Fitting a minibinder to a charged patch on a Fels-1 prophage protein

A protein surface crowded with arginines and lysines poses an awkward chemical problem. Their side chains are long, flexible and comfortable in water, so a binder has to offer something worth the water they give up. The site studied here, on a Fels-1 prophage protein, also had a few acidic residues among the positive ones, and much of it lay in loops.

The target sequence: MSTELKEKLITLLEEQFLTAADMQNFEAVLTAKIREQGWFLQKNFTVIGLSDGRNGRVDYMVTTRTGEKCAIEADNRSPRKRSLLKLSELPAGVSGFVLLKDGKQPLRYCVNGVDVIRATQFRC

The starting design, an 86-residue minibinder: SEYEKYEIERLLREVSIYADPEELKDIFEDAIEAKRSGASRRDIYSIAEDFRDKAISIYEDADEETKAKIGGKLARLIRLLFSYFN

Co-folded model of the target and the binder:
Amino acid sequence: MSTELKEKLITLLEEQFLTAADMQNFEAVLTAKIREQGWFLQKNFTVIGLSDGRNGRVDYMVTTRTGEKCAIEADNRSPRKRSLLKLSELPAGVSGFVLLKDGKQPLRYCVNGVDVIRATQFRC
Amino acid sequence: SEYEKYEIERLLREVSIYADPEELKDIFEDAIEAKRSGASRRDIYSIAEDFRDKAISIYEDADEETKAKIGGKLARLIRLLFSYFN
């Protein structure tokens, strides 16, 4: 269910930021790509009850019209420790992944059970 | 280094009066751990870029009154974080 949304989002976003201008306008481009699918994007979505005793905020939460949810953390070169914590502790039924703006690896990989992809094929 | 740490903490408290600096605090904690653990210069630079990106996002999302109150503090925070790693 939510894994299906995650895979659709990964397909939509992995290496799909094609120009330097796309990266300079990252949030607008991300928003447009998601809205074109008929999905909703919330910024700075609060996740409560994290194991470190604090609430966290994920950069983006995507919701479909049927209520499926997938969180996205946008990091630069590598997934942040805090991003991985927040994504690993999402509520049941909510998926998540890290989207790297300047990632080193060309292929999708996994850290602590969290998928990591890169937004672009080039390095700025 | 200890000066930069204190100044960063102080400025984050000042920003908290007008906006929510929680993500900046989280990234700063990553910076402290990276320095303590001897992370590579490339990894440290990535943390600094994450901090700058979030600081810019906070500024851009703020209304004009808040921008005037936090803009200088956020610019100073960015400079201090880069200095903290040197």
């Amino acid at each position: 269910m939510s894994t299906e949304l995650k895979e659709k989002l990964i397909t939509l976003l992995e290496e799909q930021f094609l120009t330097a201008a796309d990266m300079q306008n990252f949030e607008a481009v991300l928003t447009a790509k998601i809205r074109e699918q008929g999905w909703f994007l919330q910024k700075n979505f609060t996740v409560i009850g994290l194991s470190d005793g604090r609430n966290g905020r994920v950069d983006y939460m995507v919701t479909t019209r049927t209520g499926e949810k997938c969180a996205i953390e946008a990091d630069n070169r590598s997934p942040r420790k805090r991003s991985l914590l927040k994504l690993s502790e999402l509520p049941a039924g909510v998926s998540g992944f890290v989207l790297l703006k300047d990632g080193k690896q060309p292929l999708r990989y996994c850290v602590n059970g969290v998928d990591v992809i890169r937004a672009t094929q080039f390095r700025c | 280094s200890e000066y930069e740490k204190y100044e960063i903490e102080r400025l984050l408290r000042e920003v908290s009066i007008y906006a929510d600096p929680e993500e900046l605090k989280d990234i700063f904690e990553d910076a402290i751990e990276a320095k303590r653990s001897g992370a590579s210069r490339r990894d440290i630079y990535s943390i600094a870029e994450d901090f700058r990106d979030k600081a810019i996002s906070i500024y851009e999302d703020a209304d004009e009154e808040t921008k005037a109150k936090i803009g200088g503090k956020l610019a100073r925070l960015i400079r201090l974080l880069f200095s903290y790693f040197n």

Nothing here was measured: the structures were computed, and every effect rests on how a prediction rated the interface. The binder began with its second and third helices against the target. Each new design added edits to the template, meaning the best design so far, and was compared with it.

The first design put tryptophan in place of the binder's Glu23, Asp30 and Asp43. Glu23 had formed salt bridges with the target's Arg80 and Lys86 while lying near its Glu73. Asp30 had also paired with Arg80, and Asp43 had grazed target Lys104. The edits were predicted to destabilize the complex, and no reliable pose emerged. Bulky neutral rings probably made poor substitutes for carboxylates facing positive charges.

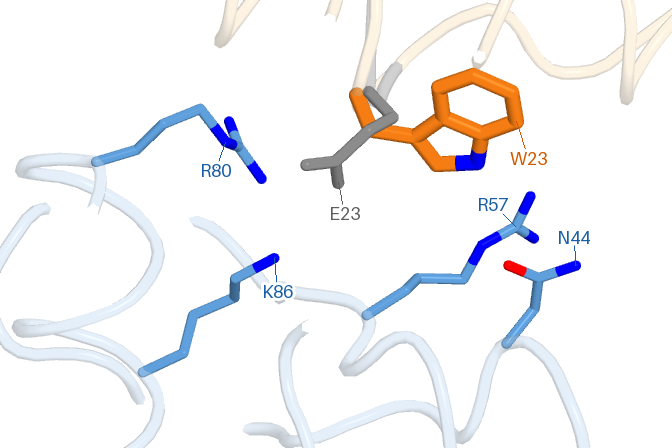
Tryptophan (orange) in place of Glu23 (gray), overlaid on the earlier pose, with target Asn44, Arg57, Arg80 and Lys86 in blue. In every panel, a dashed line is a polar contact in that particular model; the text follows the consensus of the predictions, so the two can differ.

Next came glutamine in place of the binder's Asp30 and arginine in place of its Lys54, which had formed salt bridges with target Arg80 and Asp59, respectively. The prediction was a less stable complex, with the binder's position uncertain. Glutamine gave up a charge and arginine changed the shape of one, and either could have mattered.

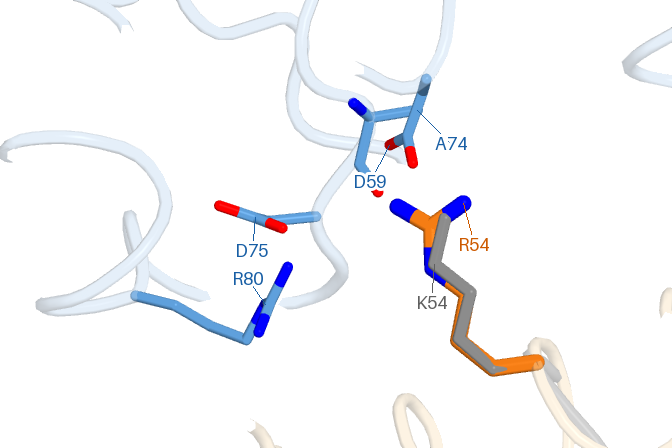
Arginine in place of Lys54, overlaid on the earlier pose, near target Asp59, Asp75 and Arg80.

Threonine in place of the binder's Glu22 was paired with phenylalanine in place of its Asp50. Glu22 had only brushed target Asn55 and Gly56. Asp50, though near the target's negative Asp75, had rested against Arg80 and hydrogen-bonded to Asn76, including its backbone. This pair was predicted to destabilize the complex, leaving no trustworthy pose. A phenyl ring could not replace those hydrogen bonds, a plausible cause.

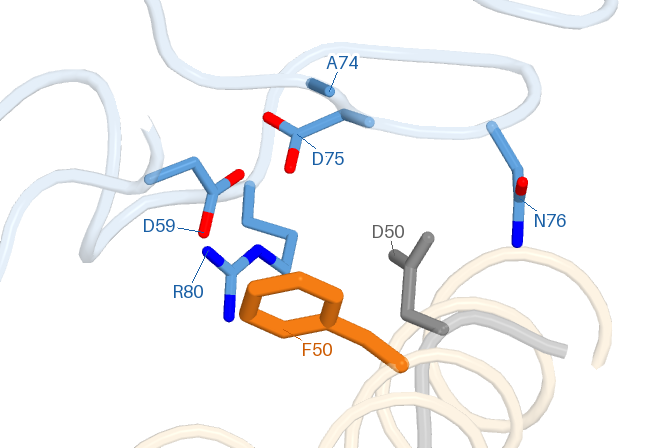
Phenylalanine in place of Asp50, with target Asp75, Asn76 and Arg80.

Another design had arginine in place of the binder's Asp26 and lysine in place of its Glu49. Asp26 had bridged target Arg54 and Arg82, while Glu49 had scarcely reached target Asn76. Predicted stability fell, and the binder could not be placed with confidence. Reversing two charges probably brought repulsion from this positive surface, so the starting design remained the template.

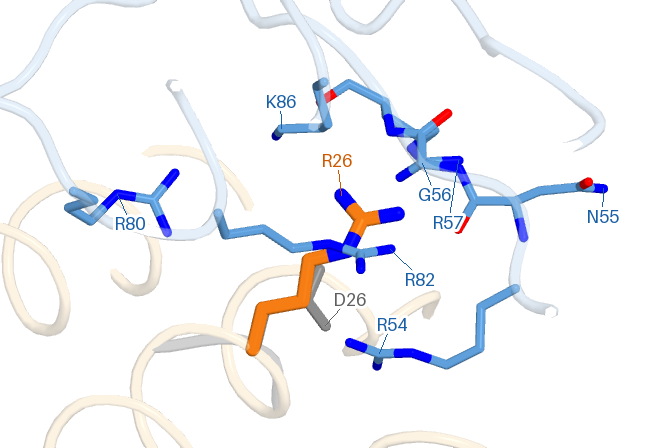
Arginine in place of Asp26, overlaid on the earlier pose, near target Arg54, Arg80 and Arg82.

Aspartate in place of the binder's lightly engaged Glu22 came with alanine in place of its Lys35, which had no steady target contact. Together they were predicted to stabilize the complex greatly, and both entered the template. Asp22 lay against target Arg54 and formed a salt bridge with it. The binder's Glu23 moved away from target Glu73 and paired with Arg82, and its Glu33 paired with target Lys81. Better charge pairing along the second helix may explain the gain. Ala35 made no steady contact, but removing a positive charge could also have helped.

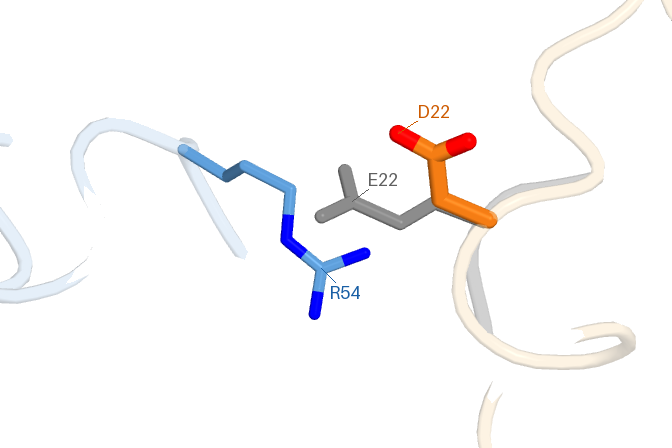
Aspartate in place of Glu22 beside target Arg54, with the old binder overlaid on the new pose.

The following design had glutamate in place of the binder's Asp22, the partner of target Arg54, and asparagine in place of its Asp30, which by then only skimmed target Lys81. A large predicted destabilization followed, with no dependable pose. Glutamate kept the charge at 22, so the lost charge at 30 was one suspect, but the effects could not be separated.

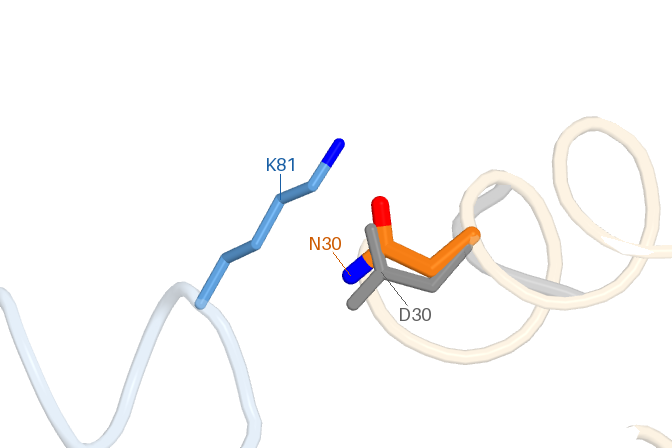
Asparagine in place of Asp30, overlaid on the earlier pose, beside target Lys81.

Glutamate in place of the binder's Asp22 was also combined with histidine in place of its Glu33. The old residues had paired with target Arg54 and Lys81, respectively. This design was predicted to destabilize the complex severely, and its pose was unresolved. A mostly neutral histidine would be a weaker partner for lysine, although the longer side chain at 22 may have contributed in this template.

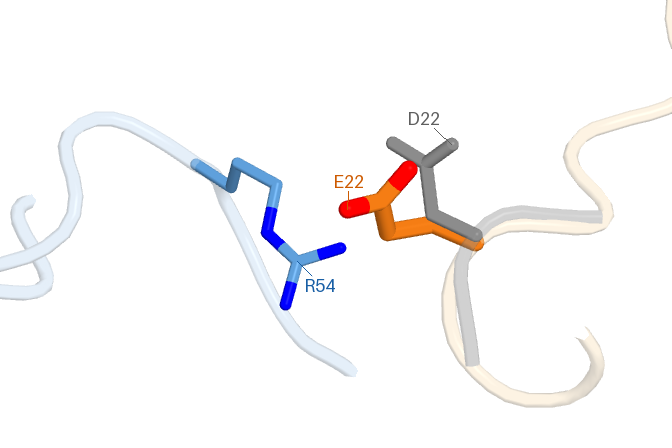
Glutamate in place of Asp22, overlaid on the earlier pose, beside target Arg54.

Then came glutamate in place of the binder's Asp26, which had a salt bridge to target Arg54, and arginine in place of its Glu49, at the fringe of target Asn76. The complex was predicted to be much less stable. The binder shifted: Glu26 lay against target Arg80 and Lys81 and hydrogen-bonded to the Lys81 backbone, while Arg49 grazed target Gln24. The binder's Asp22 lost Arg54, and its Glu23 lost Arg82. The new contacts apparently did not repay those losses.

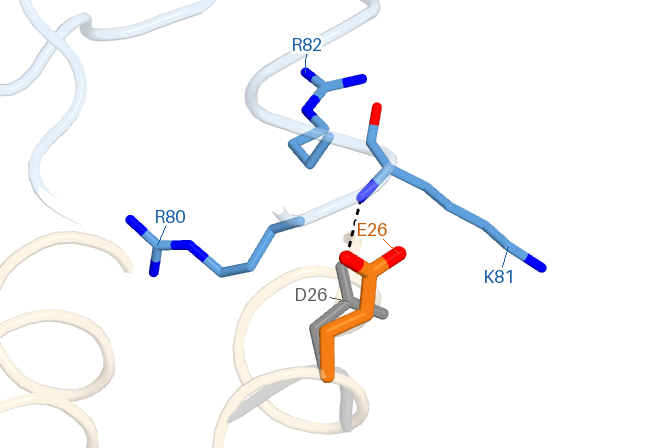
Glutamate in place of Asp26 near target Arg80, Lys81 and Arg82, with the old binder overlaid on the new pose.

The next design put leucine in place of the binder's Glu4, glutamate in place of its Asp30 and valine in place of its Leu81. Only Asp30 had touched the target, faintly, at Lys81. These edits were predicted to stabilize the complex, and all three joined the template. Glu30 nestled against target Arg80 and Lys81, with a salt bridge to the former and a hydrogen bond to the latter's backbone. The binder's Lys54 gained a salt bridge to target Glu73. In exchange, binder Glu23 and Glu33 lost their bridges to Arg82 and Lys81, and Glu23 drew near Glu73 again. Glutamate's extra reach was a likely benefit, though Leu4 and Val81, still without steady contacts, could have acted through the fold.

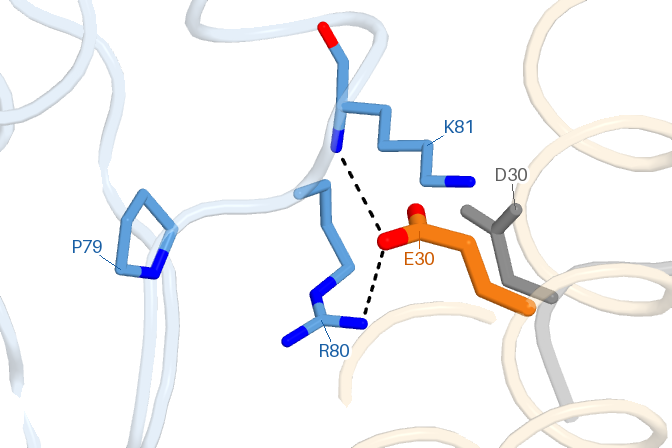
Glutamate in place of Asp30, with target Pro79, Arg80 and Lys81.

Methionine in place of the binder's Ile27 accompanied tryptophan in place of its Asp50. Both old residues had pressed against target Arg80, and Asp50 had also formed a salt bridge with it and hydrogen bonds with Asn76. Predicted stability dropped sharply, and no pose was convincing. As with phenylalanine, a large ring at 50 probably disrupted a polar network, while methionine's share was unknown.

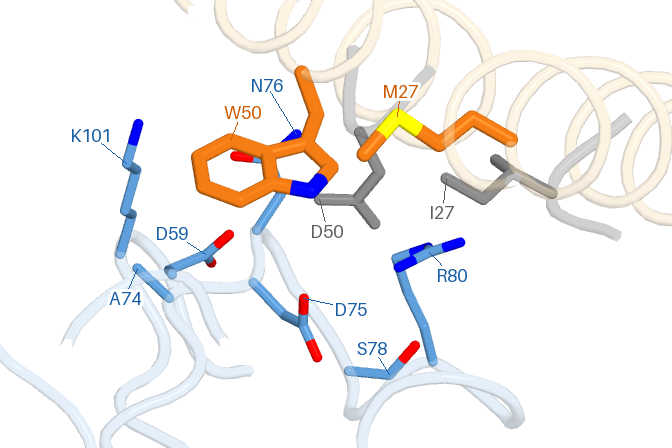
Tryptophan in place of Asp50 and methionine in place of Ile27, with target Asp75, Asn76 and Arg80.

On the binder's second helix, one design put leucine in place of Asp22, glutamine in place of Asp26 and valine in place of Ile27. Both aspartates had paired with target Arg54, Asp26 also with Arg82, and Ile27 had leaned on target Arg80. The trio was predicted to destabilize the complex greatly, without a settled pose. Taking away both of Arg54's acidic partners seemed the likeliest reason.

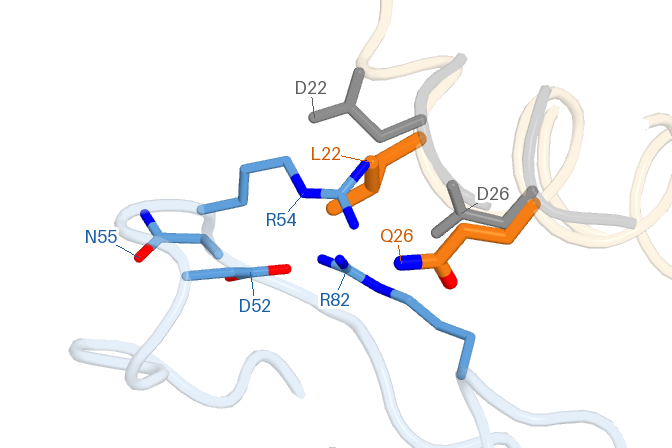
Glutamine in place of Asp26 and leucine in place of Asp22, overlaid on the earlier pose, near target Arg54 and Arg82.

Glycine in place of the binder's Asp22 came with leucine in place of its Ile47 and asparagine in place of its Asp53. Asp22 had held target Arg54, Ile47 had rested on Arg80, and Asp53 had a hydrogen bond to Asn76 and a salt bridge to Lys101. The result was a far less stable predicted complex of uncertain geometry. Losing charges on both helices may have done it, and glycine can also loosen a helix.

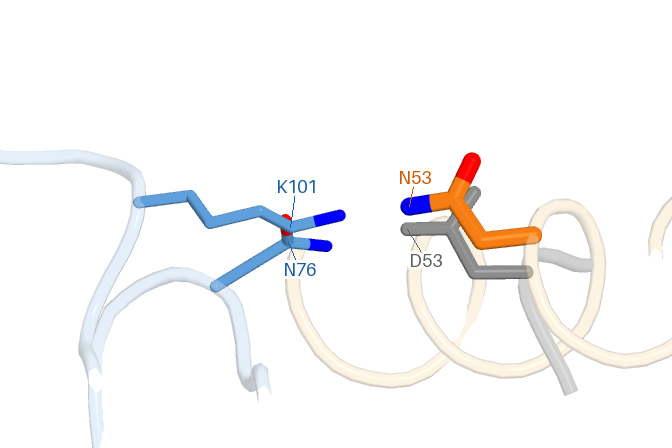
Asparagine in place of Asp53, with target Asn76 and Lys101.

A further design had glutamate in place of the binder's Asp20, glutamine in place of its Glu23 and phenylalanine in place of its Glu30. Asp20, in a loop, had brushed target Asn55. Glu23 had lain against target Arg82 and paired with Lys86, and Glu30 had engaged target Arg80 and Lys81. The edits were predicted to destabilize the complex heavily, and the binder's placement became unreliable. Any relief of the repulsion between Glu23 and target Glu73 was presumably outweighed by the lost salt bridges.

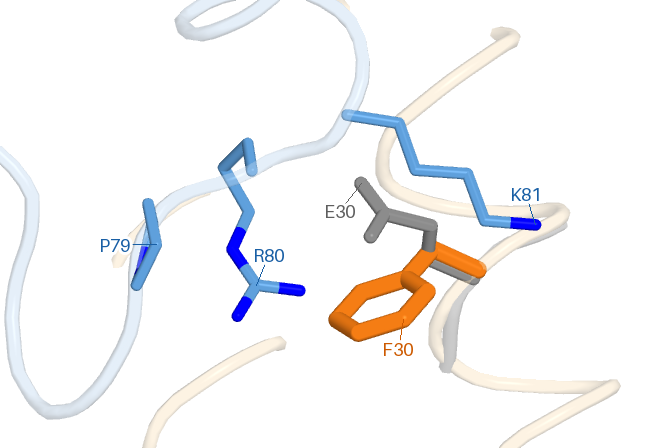
Phenylalanine in place of Glu30, overlaid on the earlier pose, near target Arg80 and Lys81.

Arginine in place of the binder's Ile17, which had no steady target contact, was tried with glutamate in place of its Asp22, still paired with target Arg54. Predicted stability was essentially unchanged, and the template stayed as it was. Glu22 kept both the packing and the salt bridge, Arg17 found no steady partner, and binder Asp26 lost its bridge to target Arg82. Either acid could evidently serve at 22 in this setting, so length alone was an unlikely explanation for the earlier results there.

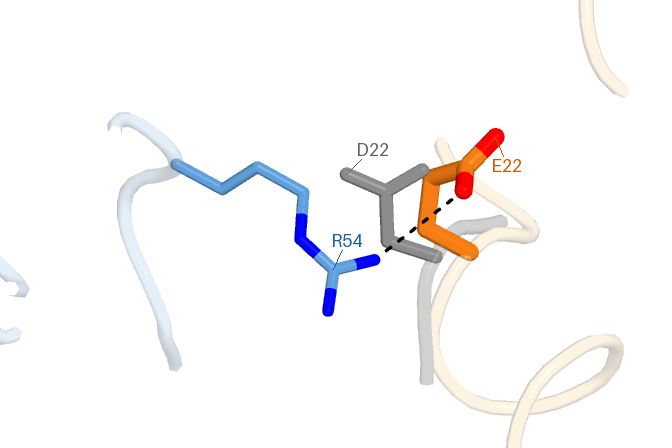
Glutamate in place of Asp22, beside target Arg54.

Isoleucine in place of the binder's Asp22 and proline in place of its Glu30 changed the residues facing target Arg54 and the Arg80 and Lys81 pair. The prediction showed a large destabilization and no credible pose. Neither new side chain could form a salt bridge, and proline probably strained the second helix too.

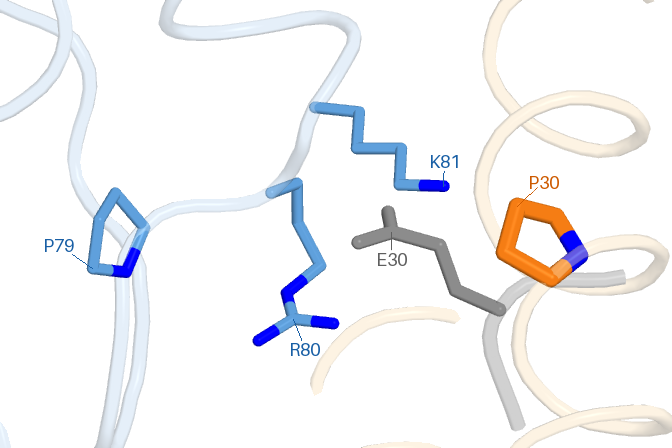
Proline in place of Glu30, overlaid on the earlier pose, near target Arg80 and Lys81.

Arginine in place of the binder's Ile17, on its first helix, was also tried with glutamate in place of its loop residue Ala39. Neither old residue had steadily touched the target. The pair was predicted to stabilize the complex, and both edits were kept. The new residues made no steady contacts either, and binder Asp26 lost its bridge to target Arg82, so the contacts did not explain the gain.

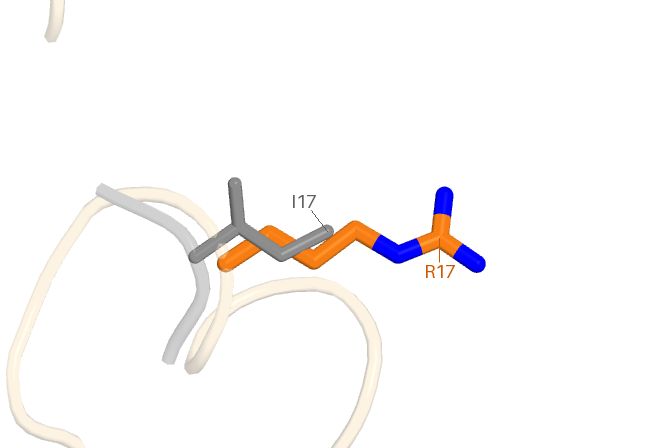
Arginine in place of Ile17, with no target residue close enough to be drawn.

That design was the best overall, with a confidently modelled interface and a complex predicted to be far more stable than at the start. It carried Leu4, Arg17, Asp22, Glu30, Ala35, Glu39 and Val81.

The final sequence: SEYLKYEIERLLREVSRYADPDELKDIFEEAIEAARSGESRRDIYSIAEDFRDKAISIYEDADEETKAKIGGKLARLIRLVFSYFN

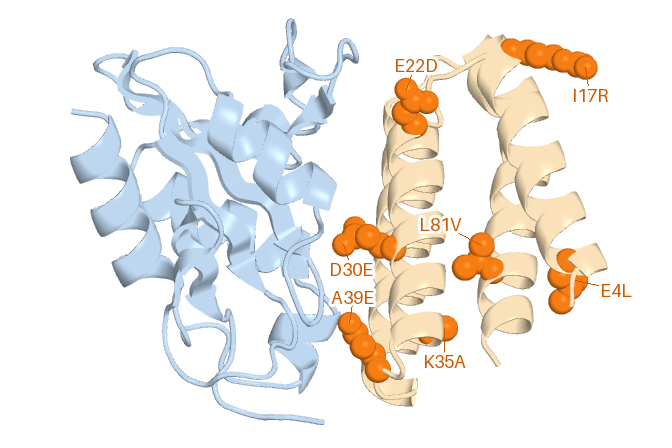
The whole final complex, with the target in pale blue, the binder in pale orange and side chains that differ from the start as orange spheres.

The predictions favored an acidic face on the binder's second helix: Asp22 and Asp26 toward target Arg54, Glu23 toward Arg82 and Lys86, and Glu30 reaching Arg80 and the Lys81 backbone. Target Arg80 was the hub, flanked by the binder's branched, nonpolar Ile27 and Ile47 and paired with its Asp50, which also hydrogen-bonded to target Asn76. Along the third helix, binder Asp43 met target Arg77 and Lys104, Asp53 met Lys101, and Asp61 met Arg57. Positive side chains fitted where the target offered acids, with binder Lys54 facing Asp59 and Glu73, and binder Arg42 facing Asp102.

Because edits always came in groups, no single position's contribution was isolated. Taken together, though, the predictions favored keeping carboxylates at binder positions 22, 23, 26, 30, 50 and 53, preferably aspartate at 26 and glutamate at 30. They weighed against aromatic rings or neutral amides at these charged contacts, against new positive charge at 26 or 49, and against glycine or proline in the second helix.